# A nanobody at the strand and helix surface of an Arf family GTPase

The surface covered by this nanobody, on an Arf family GTPase, centred on a short strand with exposed backbone and a tryptophan. A charged loop led into the strand, and an acidic stretch of helix lay alongside. None of these binders was made or assayed, so all structures and binding effects are predictions.

Target sequence: MGQAFSFGNIFSKLWGTNKEIRILILGLDGAGKTTILYRLQMGEVVTTKPTIGFNVETLKYKNITLNIWDLGGQTSIRPYWRCYYSNTSAVIFVVDSTDKDRIDTACKELHQMLKEEELQDSALLVFANKQDQPGAMTAAEVSQALSLTDLKDRSWSIVASSAIKGEGLTEGLDWLMDVIKDEQL

Starting nanobody: QVQLQESGGGLVMTGGSLRLSCAVSGRSISRFDMAWFRQAPGKEREFVSGMRSRSGSTYSADSVKDRFTISRDKTKNTVYLQMNSLKPEDTAVYYCAAVGISPYYAINNPEDMAYWGQGTQVTVSS

Computed backbone of the complex, before any changes:
Amino acid sequence: MGQAFSFGNIFSKLWGTNKEIRILILGLDGAGKTTILYRLQMGEVVTTKPTIGFNVETLKYKNITLNIWDLGGQTSIRPYWRCYYSNTSAVIFVVDSTDKDRIDTACKELHQMLKEEELQDSALLVFANKQDQPGAMTAAEVSQALSLTDLKDRSWSIVASSAIKGEGLTEGLDWLMDVIKDEQL
Amino acid sequence: QVQLQESGGGLVMTGGSLRLSCAVSGRSISRFDMAWFRQAPGKEREFVSGMRSRSGSTYSADSVKDRFTISRDKTKNTVYLQMNSLKPEDTAVYYCAAVGISPYYAINNPEDMAYWGQGTQVTVSS
């Protein structure tokens, strides 16, 4: 990381509320979730292992809690995910735009998760990540592959991003903070 | 469960005014872009006026521009349509509709809407 850059100031739109804001950052392994997390440079990241095969990275800063884990894996660990769904304000779903082989899997995991009752009121931000790499699907192609236009009763958006280059992250997070502020403040 | 309920329709003379209300229950109107559509007998449902929740920006069909105004009251969880200078061709059933907030939905496209009210009849007599 050649320049220390913090996206944490984007969250300042929510700091004055005293309301706990819980955000999930999810996606298949290798999508770039950890890179995004460390680009925030907002507090300390703590790793928790609720059960074998399920690892959660947590970042807490002021009234903001971010929980990050990989979707997929054995069905036996999925009930443990539910411990993190309560009172969730938003889901950030990160997609490797070059991973055409697993985009259908990502779609299935996304829609299964969004059916959870505890997530019905959460906003959705999708990062079509890894746009810096050749052969990356466009945000429009990712949106189509994920069937995002089917989500008519939920606030959602998709943004093209490169977590490694820090591109697109501000645009996506700014939209998300505004939506959370409007819906919960 | 999200429900939309229109009220305020009725019979009015040409040149008159009406204000329609759309009460939303089950969820805050802050979570939706809201729109009014109308349908005259034998015709397709058409866009009348809509409001983007976050920006507050409003949009109206050319046929009602400058005569109809959409507004909202967040404390009452209600959206309004103020209809002025009414004409016989405004006679229709008026529907309130809602869709989740996304830059990828068109506020004037009925196929994008997630929720619809039951409608309220507006009749403009000459």
């Amino acid at each position: 990381m050649g320049q220390a850059f913090s996206f944490g100031n984007i969250f300042s739109k929510l700091w004055g509320t005293n309301k706990e804001i819980r955000i999930l950052i999810l996606g298949l392994d290798g999508a770039g979730k950890t890179t995004i997390l460390y680009r925030l440079q907002m507090g300390e990241v703590v790793t928790t292992k609720p059960t074998i095969g399920f690892n959660v990275e947590t970042l807490k800063y002021k009234n903001i809690t971010l929980n990050i884990w990989d979707l997929g894996g054995q069905t036996s660990i999925r009930p443990y995910w539910r411990c993190y769904y309560s009172n969730t304000s938003a889901v950030i779903f990160v997609v490797d735009s070059t991973d055409k082989d697993r985009i259908d899997t990502a779609c299935k995991e996304l829609h299964q998760m969004l059916k959870e009752e505890e997530l019905q009121d959460s906003a959705l931000l999708v990062f079509a990540n890894k746009q810096d790499q050749p052969g990356a699907m466009t945000a429009a192609e990712v949106s189509q592959a994920l069937s995002l236009t089917d989500l008519k009763d939920r606030s959602w958006s998709i943004v093209a991003s490169s977590a490694i280059k820090g591109e697109g992250l501000t645009e996506g997070l700014d939209w998300l903070m505004d939506v959370i502020k409007d819906e919960q403040l | 469960q999200v429900q939309l309920q229109e009220s305020g329709g009725g019979l009015v003379m040409t040149g008159g005014s009406l204000r329609l209300s759309c009460a939303v229950s089950g969820r805050s109107i802050s979570r939706f872009d809201m729109a009014w559509f109308r349908q005259a007998p034998g015709k397709e449902r058409e866009f009348v006026s809509g409001m983007r929740s976050r920006s507050g920006s409003t949009y109206s069909a050319d046929s009602v521009k400058d005569r109809f105004t959409i507004s909202r009251d967040k404390t009452k969880n209600t959206v309004y349509l103020q209809m002025n200078s009414l004409k016989p061709e405004d006679t229709a059933v008026y529907y309130c509709a809602a869709v989740g907030i996304s830059p990828y939905y068109a506020i004037n496209n009925p196929e994008d809407m997630a929720y619809w009210g039951q409608g309220t009849q507006v009749t403009v007599s000459s």

Numbering is sequential along each chain. Below, residues numbered up to 115 belong to the binder, and those from 120 onward to the target.

## 1. Tyr104 to Pro and Met113 to Phe

In CDR3, Tyr104 lay along target Trp156, Ser157 and Ile158, hydrogen bonding to the Ile158 backbone, while Met113 grazed Lys152. Changing them to Pro and Phe was expected to hurt greatly. No reliable pose emerged. Proline may have removed strand contacts and bent the loop, though its effect was not isolated.

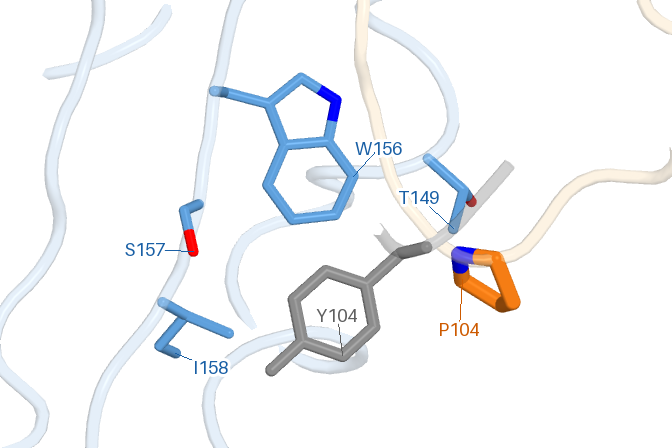
Tyr104 to Pro near target Trp156, Ser157 and Ile158, with the old side chain gray, the new one orange and target residues blue. Here and below, any dashes link polar atoms that lie close in one sampled model; some don't hold up in repeat predictions, and the text doesn't count them.

## 2. Ala114 to Thr

Ala114 in CDR3 rested against target Lys152. The Thr variant underperformed the starting design in silico and could not be placed with confidence. A polar side chain branching close to the backbone may have fitted poorly.

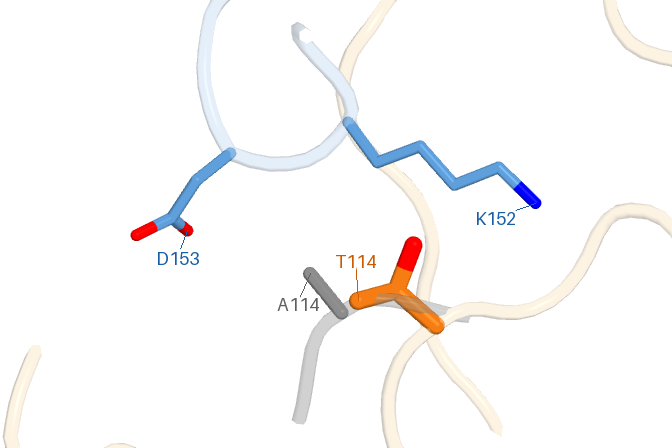
Ala114 to Thr beside target Lys152 and Asp153.

## 3. Gly100 to Asn

Gly100 in CDR3 shared a backbone hydrogen bond with target Lys152. Asn was predicted to hurt severely, and left the binding geometry uncertain. This close approach probably depended on glycine's small size or flexibility.

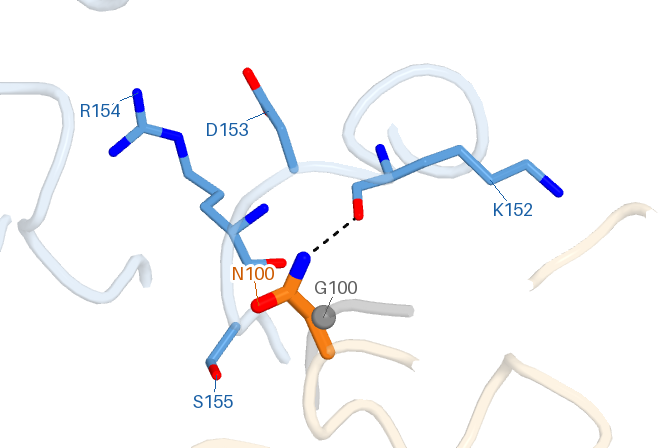
Gly100 to Asn beside target residues Lys152 through Ser155.

## 4. Phe32 to Tyr

Phe32 in CDR1 had no lasting contact with the target. With Tyr there, the design outperformed the start in silico and became the running best. Tyr32 hydrogen bonded to Asp153, while binder Arg27 gained a salt bridge to Asp153 and a hydrogen bond to the Gln120 backbone. The added hydroxyl, a good donor for a carboxylate, likely explained the gain.

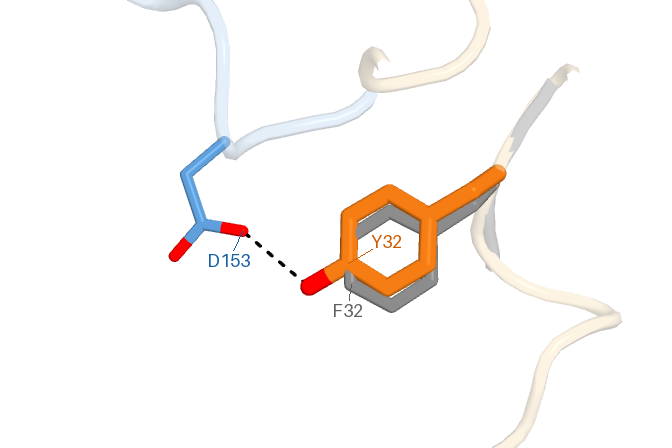
Phe32 to Tyr beside target Asp153.

## 5. Arg27 to Phe and Arg31 to Phe

In CDR1, Arg27 formed salt bridges with target Asp121 and Asp153, and Arg31 with Glu183; both also hydrogen bonded to target backbone. The double Phe variant underperformed the running best by a wide margin in silico. It had no dependable pose, plausibly because neutral rings could not pair with these acids.

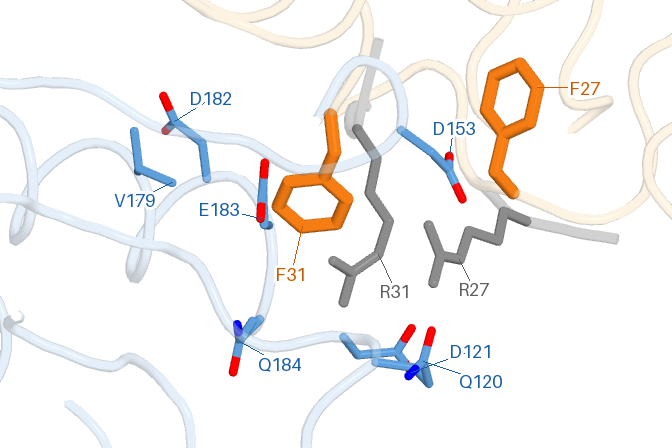
Arg27 to Phe and Arg31 to Phe, laid onto the earlier design's pose, near target Asp121, Asp153 and Glu183.

## 6. Tyr104 to Pro and Met113 to Phe, with Tyr32

This step repeated the first pair of mutations, with Tyr104 now against target Trp156 and Ile158, and Met113 still at the edge of Lys152. Again they were expected to hurt greatly. The pose was unresolved, suggesting that Tyr32 could not compensate for a disturbed CDR3.

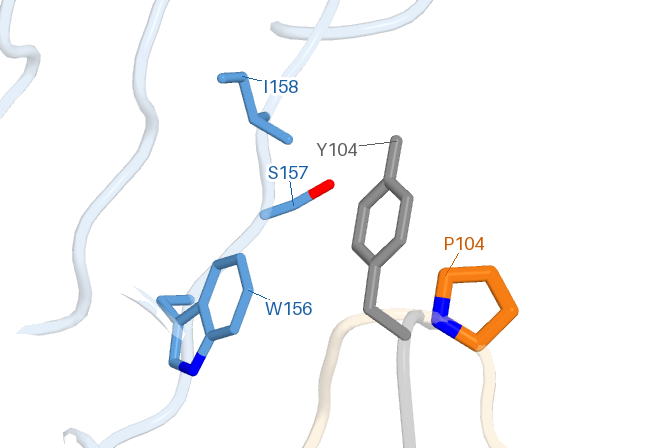
Tyr104 to Pro beside target Trp156, Ser157 and Ile158.

## 7. Tyr104 to Asn

Tyr104, which covered target Trp156 and Ile158 and bonded to the latter's backbone, was changed alone to Asn. The variant underperformed in silico. Asn104 touched only Trp156 and was probably too short to reach Ile158.

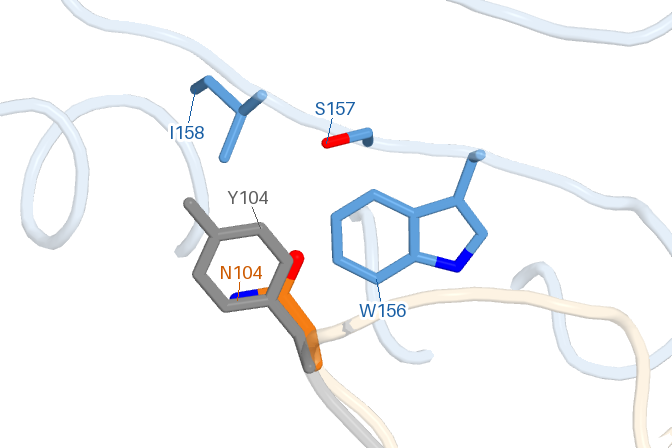
Tyr104 to Asn beside target Trp156, Ser157 and Ile158.

## 8. Tyr104 to His and Tyr105 to Leu

Tyr104 on the strand became His, and Tyr105 became Leu. Tyr105 had contacted target Thr149, Lys152 and Trp156, hydrogen bonding to Trp156 and the Thr149 backbone. In silico the pair far outperformed the running best and was carried forward.

His104 kept the bond to the Ile158 backbone, lay along Trp156 through Ile158 and added a hydrogen bond to Ser157. Leu105 nestled against Thr149 and Trp156, and binder Ala114 reached Asp153. A compact polar ring beside a nonpolar neighbour seemed to suit the strand, though neither mutation could be credited alone.

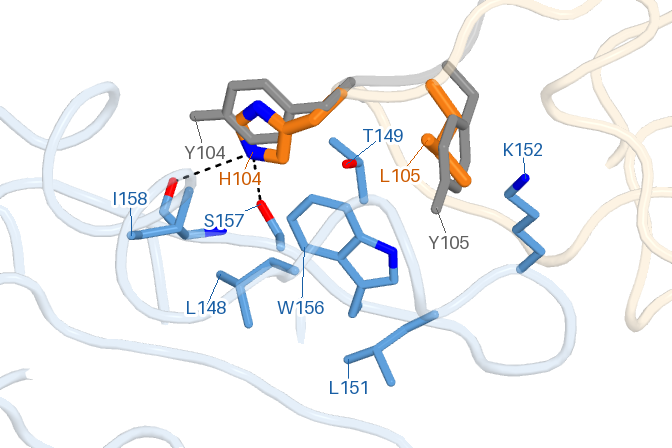
Tyr104 to His and Tyr105 to Leu near target Thr149, Trp156, Ser157 and Ile158.

## 9. Arg31 to His and Met113 to Tyr

Arg31 bonded to the target's Asp121 backbone and paired with Glu183, whereas Met113 only brushed Lys152. His and Tyr in their places were expected to hurt. His31 merely touched Glu183, Tyr113 stayed peripheral, and Ala114 left Asp153. Loss of the long cationic side chain was the likelier cause.

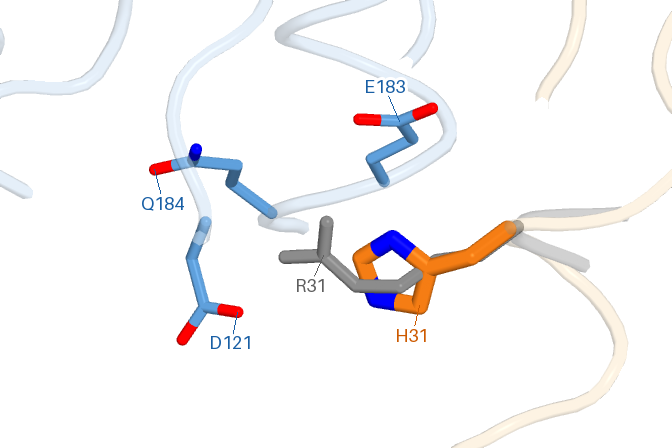
Arg31 to His near target Asp121, Glu183 and Gln184.

## 10. Leu105 to Phe and Ala114 to Leu

Leu105 touched target Thr149 and Trp156, and Ala114 touched Lys152 and Asp153. Enlarging them to Phe and Leu left the prediction essentially unchanged, so the running best stood. Phe105 added Leu151 and Lys152 contacts, and Leu114 kept alanine's partners. The extra bulk appeared tolerated, without net benefit.

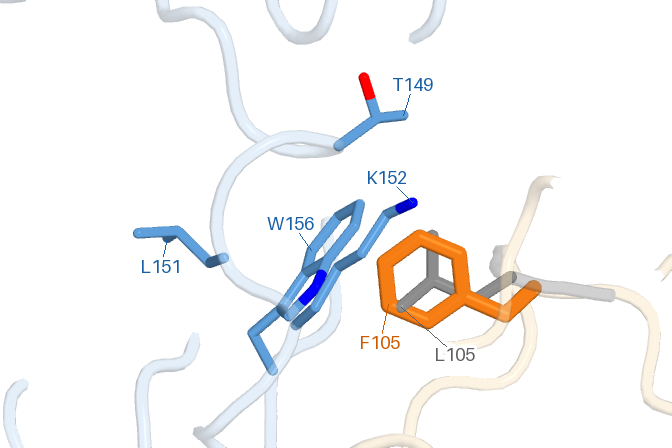
Leu105 to Phe among target Thr149, Leu151, Lys152 and Trp156.

## 11. Ile101 to Leu and Pro103 to Leu

In CDR3, Ile101 paired backbone to backbone with target Trp156, and Pro103 sat against Ser157 and Trp175. With Leu at both, the design underperformed heavily in silico. Leu101 kept the pairing and touched Ser155, but Leu103 found no stable partner. Proline's packing and rigidity may have been missed.

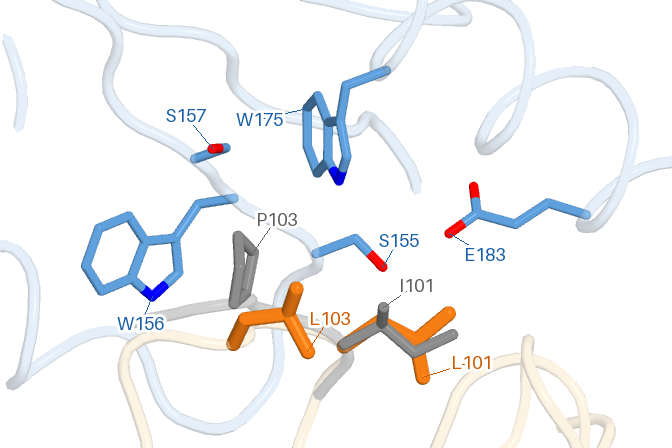
Ile101 to Leu and Pro103 to Leu near target Ser155, Trp156, Ser157 and Trp175.

## 12. Tyr32 to Leu and Ala114 to Lys

Tyr32 hydrogen bonded to target Asp153, and Ala114 lay against Lys152 and Asp153. Leu and Lys together were predicted to hurt badly. Leu32 lost contact, Lys114 touched only Lys152, Arg27 lost its salt bridges, and Tyr115 lost its hydrogen bond to Asp153. Despite some new contacts elsewhere, the network around Asp153 seemed to unravel, perhaps aggravated by repulsion between the lysines.

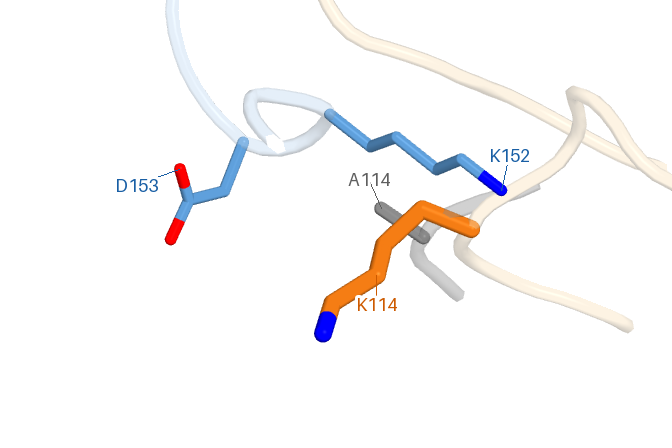
Ala114 to Lys beside target Lys152 and Asp153.

## 13. Arg27 to Trp

Arg27 bridged target Asp121 and Asp153 and bonded to the Gln120 backbone. The Trp variant greatly underperformed in silico. Trp27 simply leaned on Asp121, while Arg31 switched its salt bridge from Glu183 to Asp121. As step 5 had suggested, aromatic bulk seemed a poor substitute for positive charge.

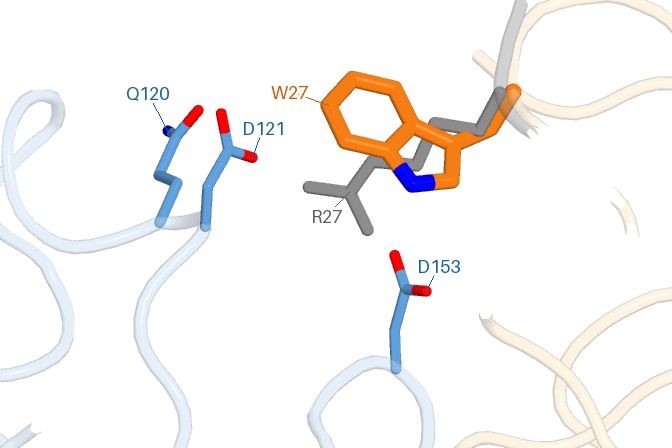
Arg27 to Trp near target Gln120, Asp121 and Asp153.

## 14. Ser102 to Lys and Asp112 to Glu

In CDR3, Ser102 hydrogen bonded to the target's Trp156 backbone, while Asp112 scarcely reached Lys152. Mutation to Lys and Glu was expected to hurt. Lys102 bonded instead to the backbone of Leu151, Lys152 and Arg154; His104 lost Ser157, and Val99 lost Lys152. The longer side chain may have shifted CDR3 on the strand.

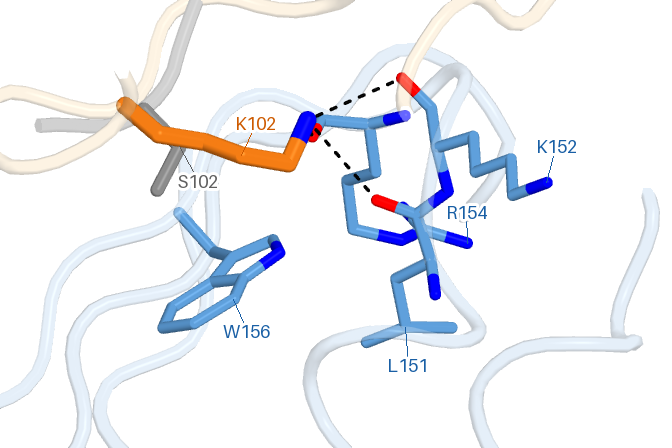
Ser102 to Lys near target Leu151, Lys152, Arg154 and Trp156.

## 15. Leu105 to Met

Leu105 sat against target Thr149 and Trp156. Met outperformed it in silico and joined the running best. The partners stayed the same, so contacts did not explain the gain; a flexible, unbranched chain may have fitted more closely.

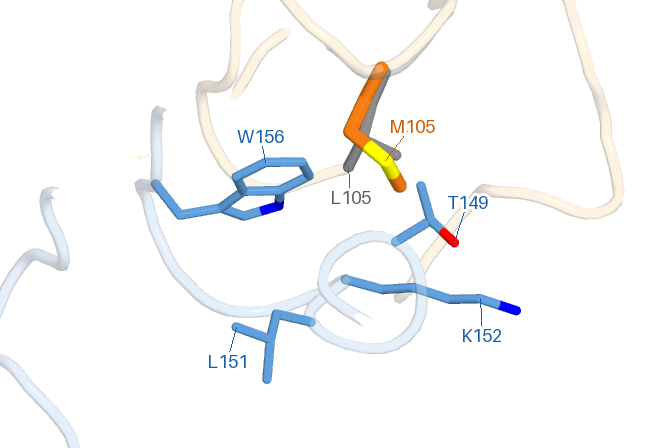
Leu105 to Met among target Thr149, Leu151, Lys152 and Trp156.

## 16. Ile101 to Leu and Met105 to Trp

Ile101 held the backbone of target Trp156, and Met105 touched Thr149 and Trp156. The variant with Leu and Trp underperformed sharply in silico. Leu101 added Ser155 and Glu183 contacts and Trp105 added Lys152, while Ala114 lost Asp153. Crowding was possible, but the contacts gave no clear cause.

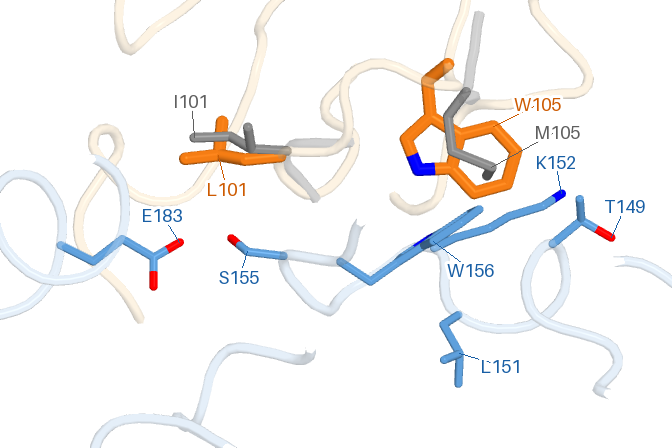
Ile101 to Leu and Met105 to Trp near target Thr149, Lys152, Ser155, Trp156 and Glu183.

## 17. Arg54 to Pro and Ile101 to Ala

Arg54 in CDR2 formed salt bridges with target Asp178 and Asp182, while Ile101 engaged Trp156 through its backbone. Pro and Ala in their places were expected to help, and both were kept.

Pro54 settled against Asp178, Val179 and Asp182, and Ala101 preserved the backbone bond. Binder Ser30 gained hydrogen bonds to Asp182, although Arg27 released Gln120 and Asp153, and Arg31 released the Asp121 backbone. Smaller side chains may have let the binder approach the helix, but their contributions were not separated.

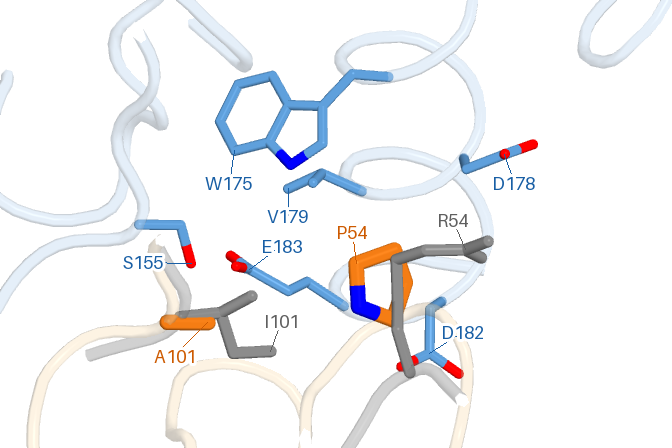
Arg54 to Pro and Ile101 to Ala near target Ser155, Asp178, Val179 and Asp182.

## The resulting design

The best design came from step 17 and far outperformed the start in silico, with a confidently predicted interface. It carried Phe32 to Tyr, Arg54 to Pro, Ile101 to Ala, Tyr104 to His and Tyr105 to Met.

Final nanobody: QVQLQESGGGLVMTGGSLRLSCAVSGRSISRYDMAWFRQAPGKEREFVSGMRSPSGSTYSADSVKDRFTISRDKTKNTVYLQMNSLKPEDTAVYYCAAVGASPHMAINNPEDMAYWGQGTQVTVSS

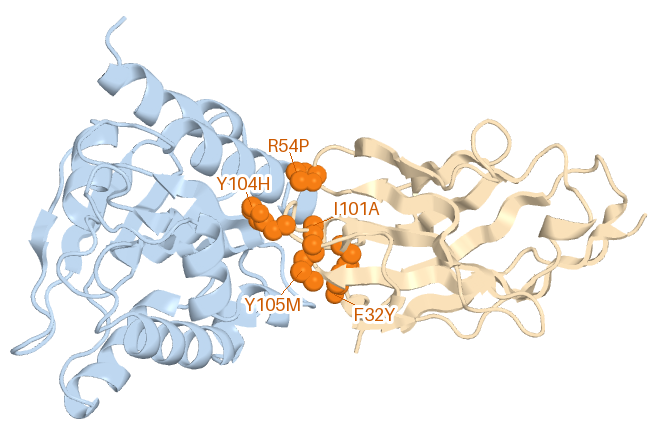
The final complex, with the target pale blue, the binder pale orange and side chains that differ from the start as orange spheres.

## What this target wants from a binder

The predictions favored a CDR3 that followed the target backbone from Lys152 to Ile158, using compact residues: Gly100, Ala101, Ser102 and Pro103. Beyond these, they favored a hydrogen-bonding ring at 104 and a flexible nonpolar side chain at 105, against Thr149 and Trp156.

Around target Asp121 and Asp153, the preferred partners were the cations Arg27 and Arg31 and the hydroxyl donors Tyr32 and Tyr115. The acidic helix accepted Pro54 and Ser30, with framework Arg72 and Lys74 pairing with Asp182 in the final model.

The predictions disfavored aromatic replacements for the CDR1 arginines, Asn at 100 or 104, and Thr at 114. Leu at 32, 101 or 103, Lys at 102 or 114, Pro at 104 and Trp at 105 were also suspect, though seen only in paired mutations. Additional contacts alone did not ensure better predicted binding.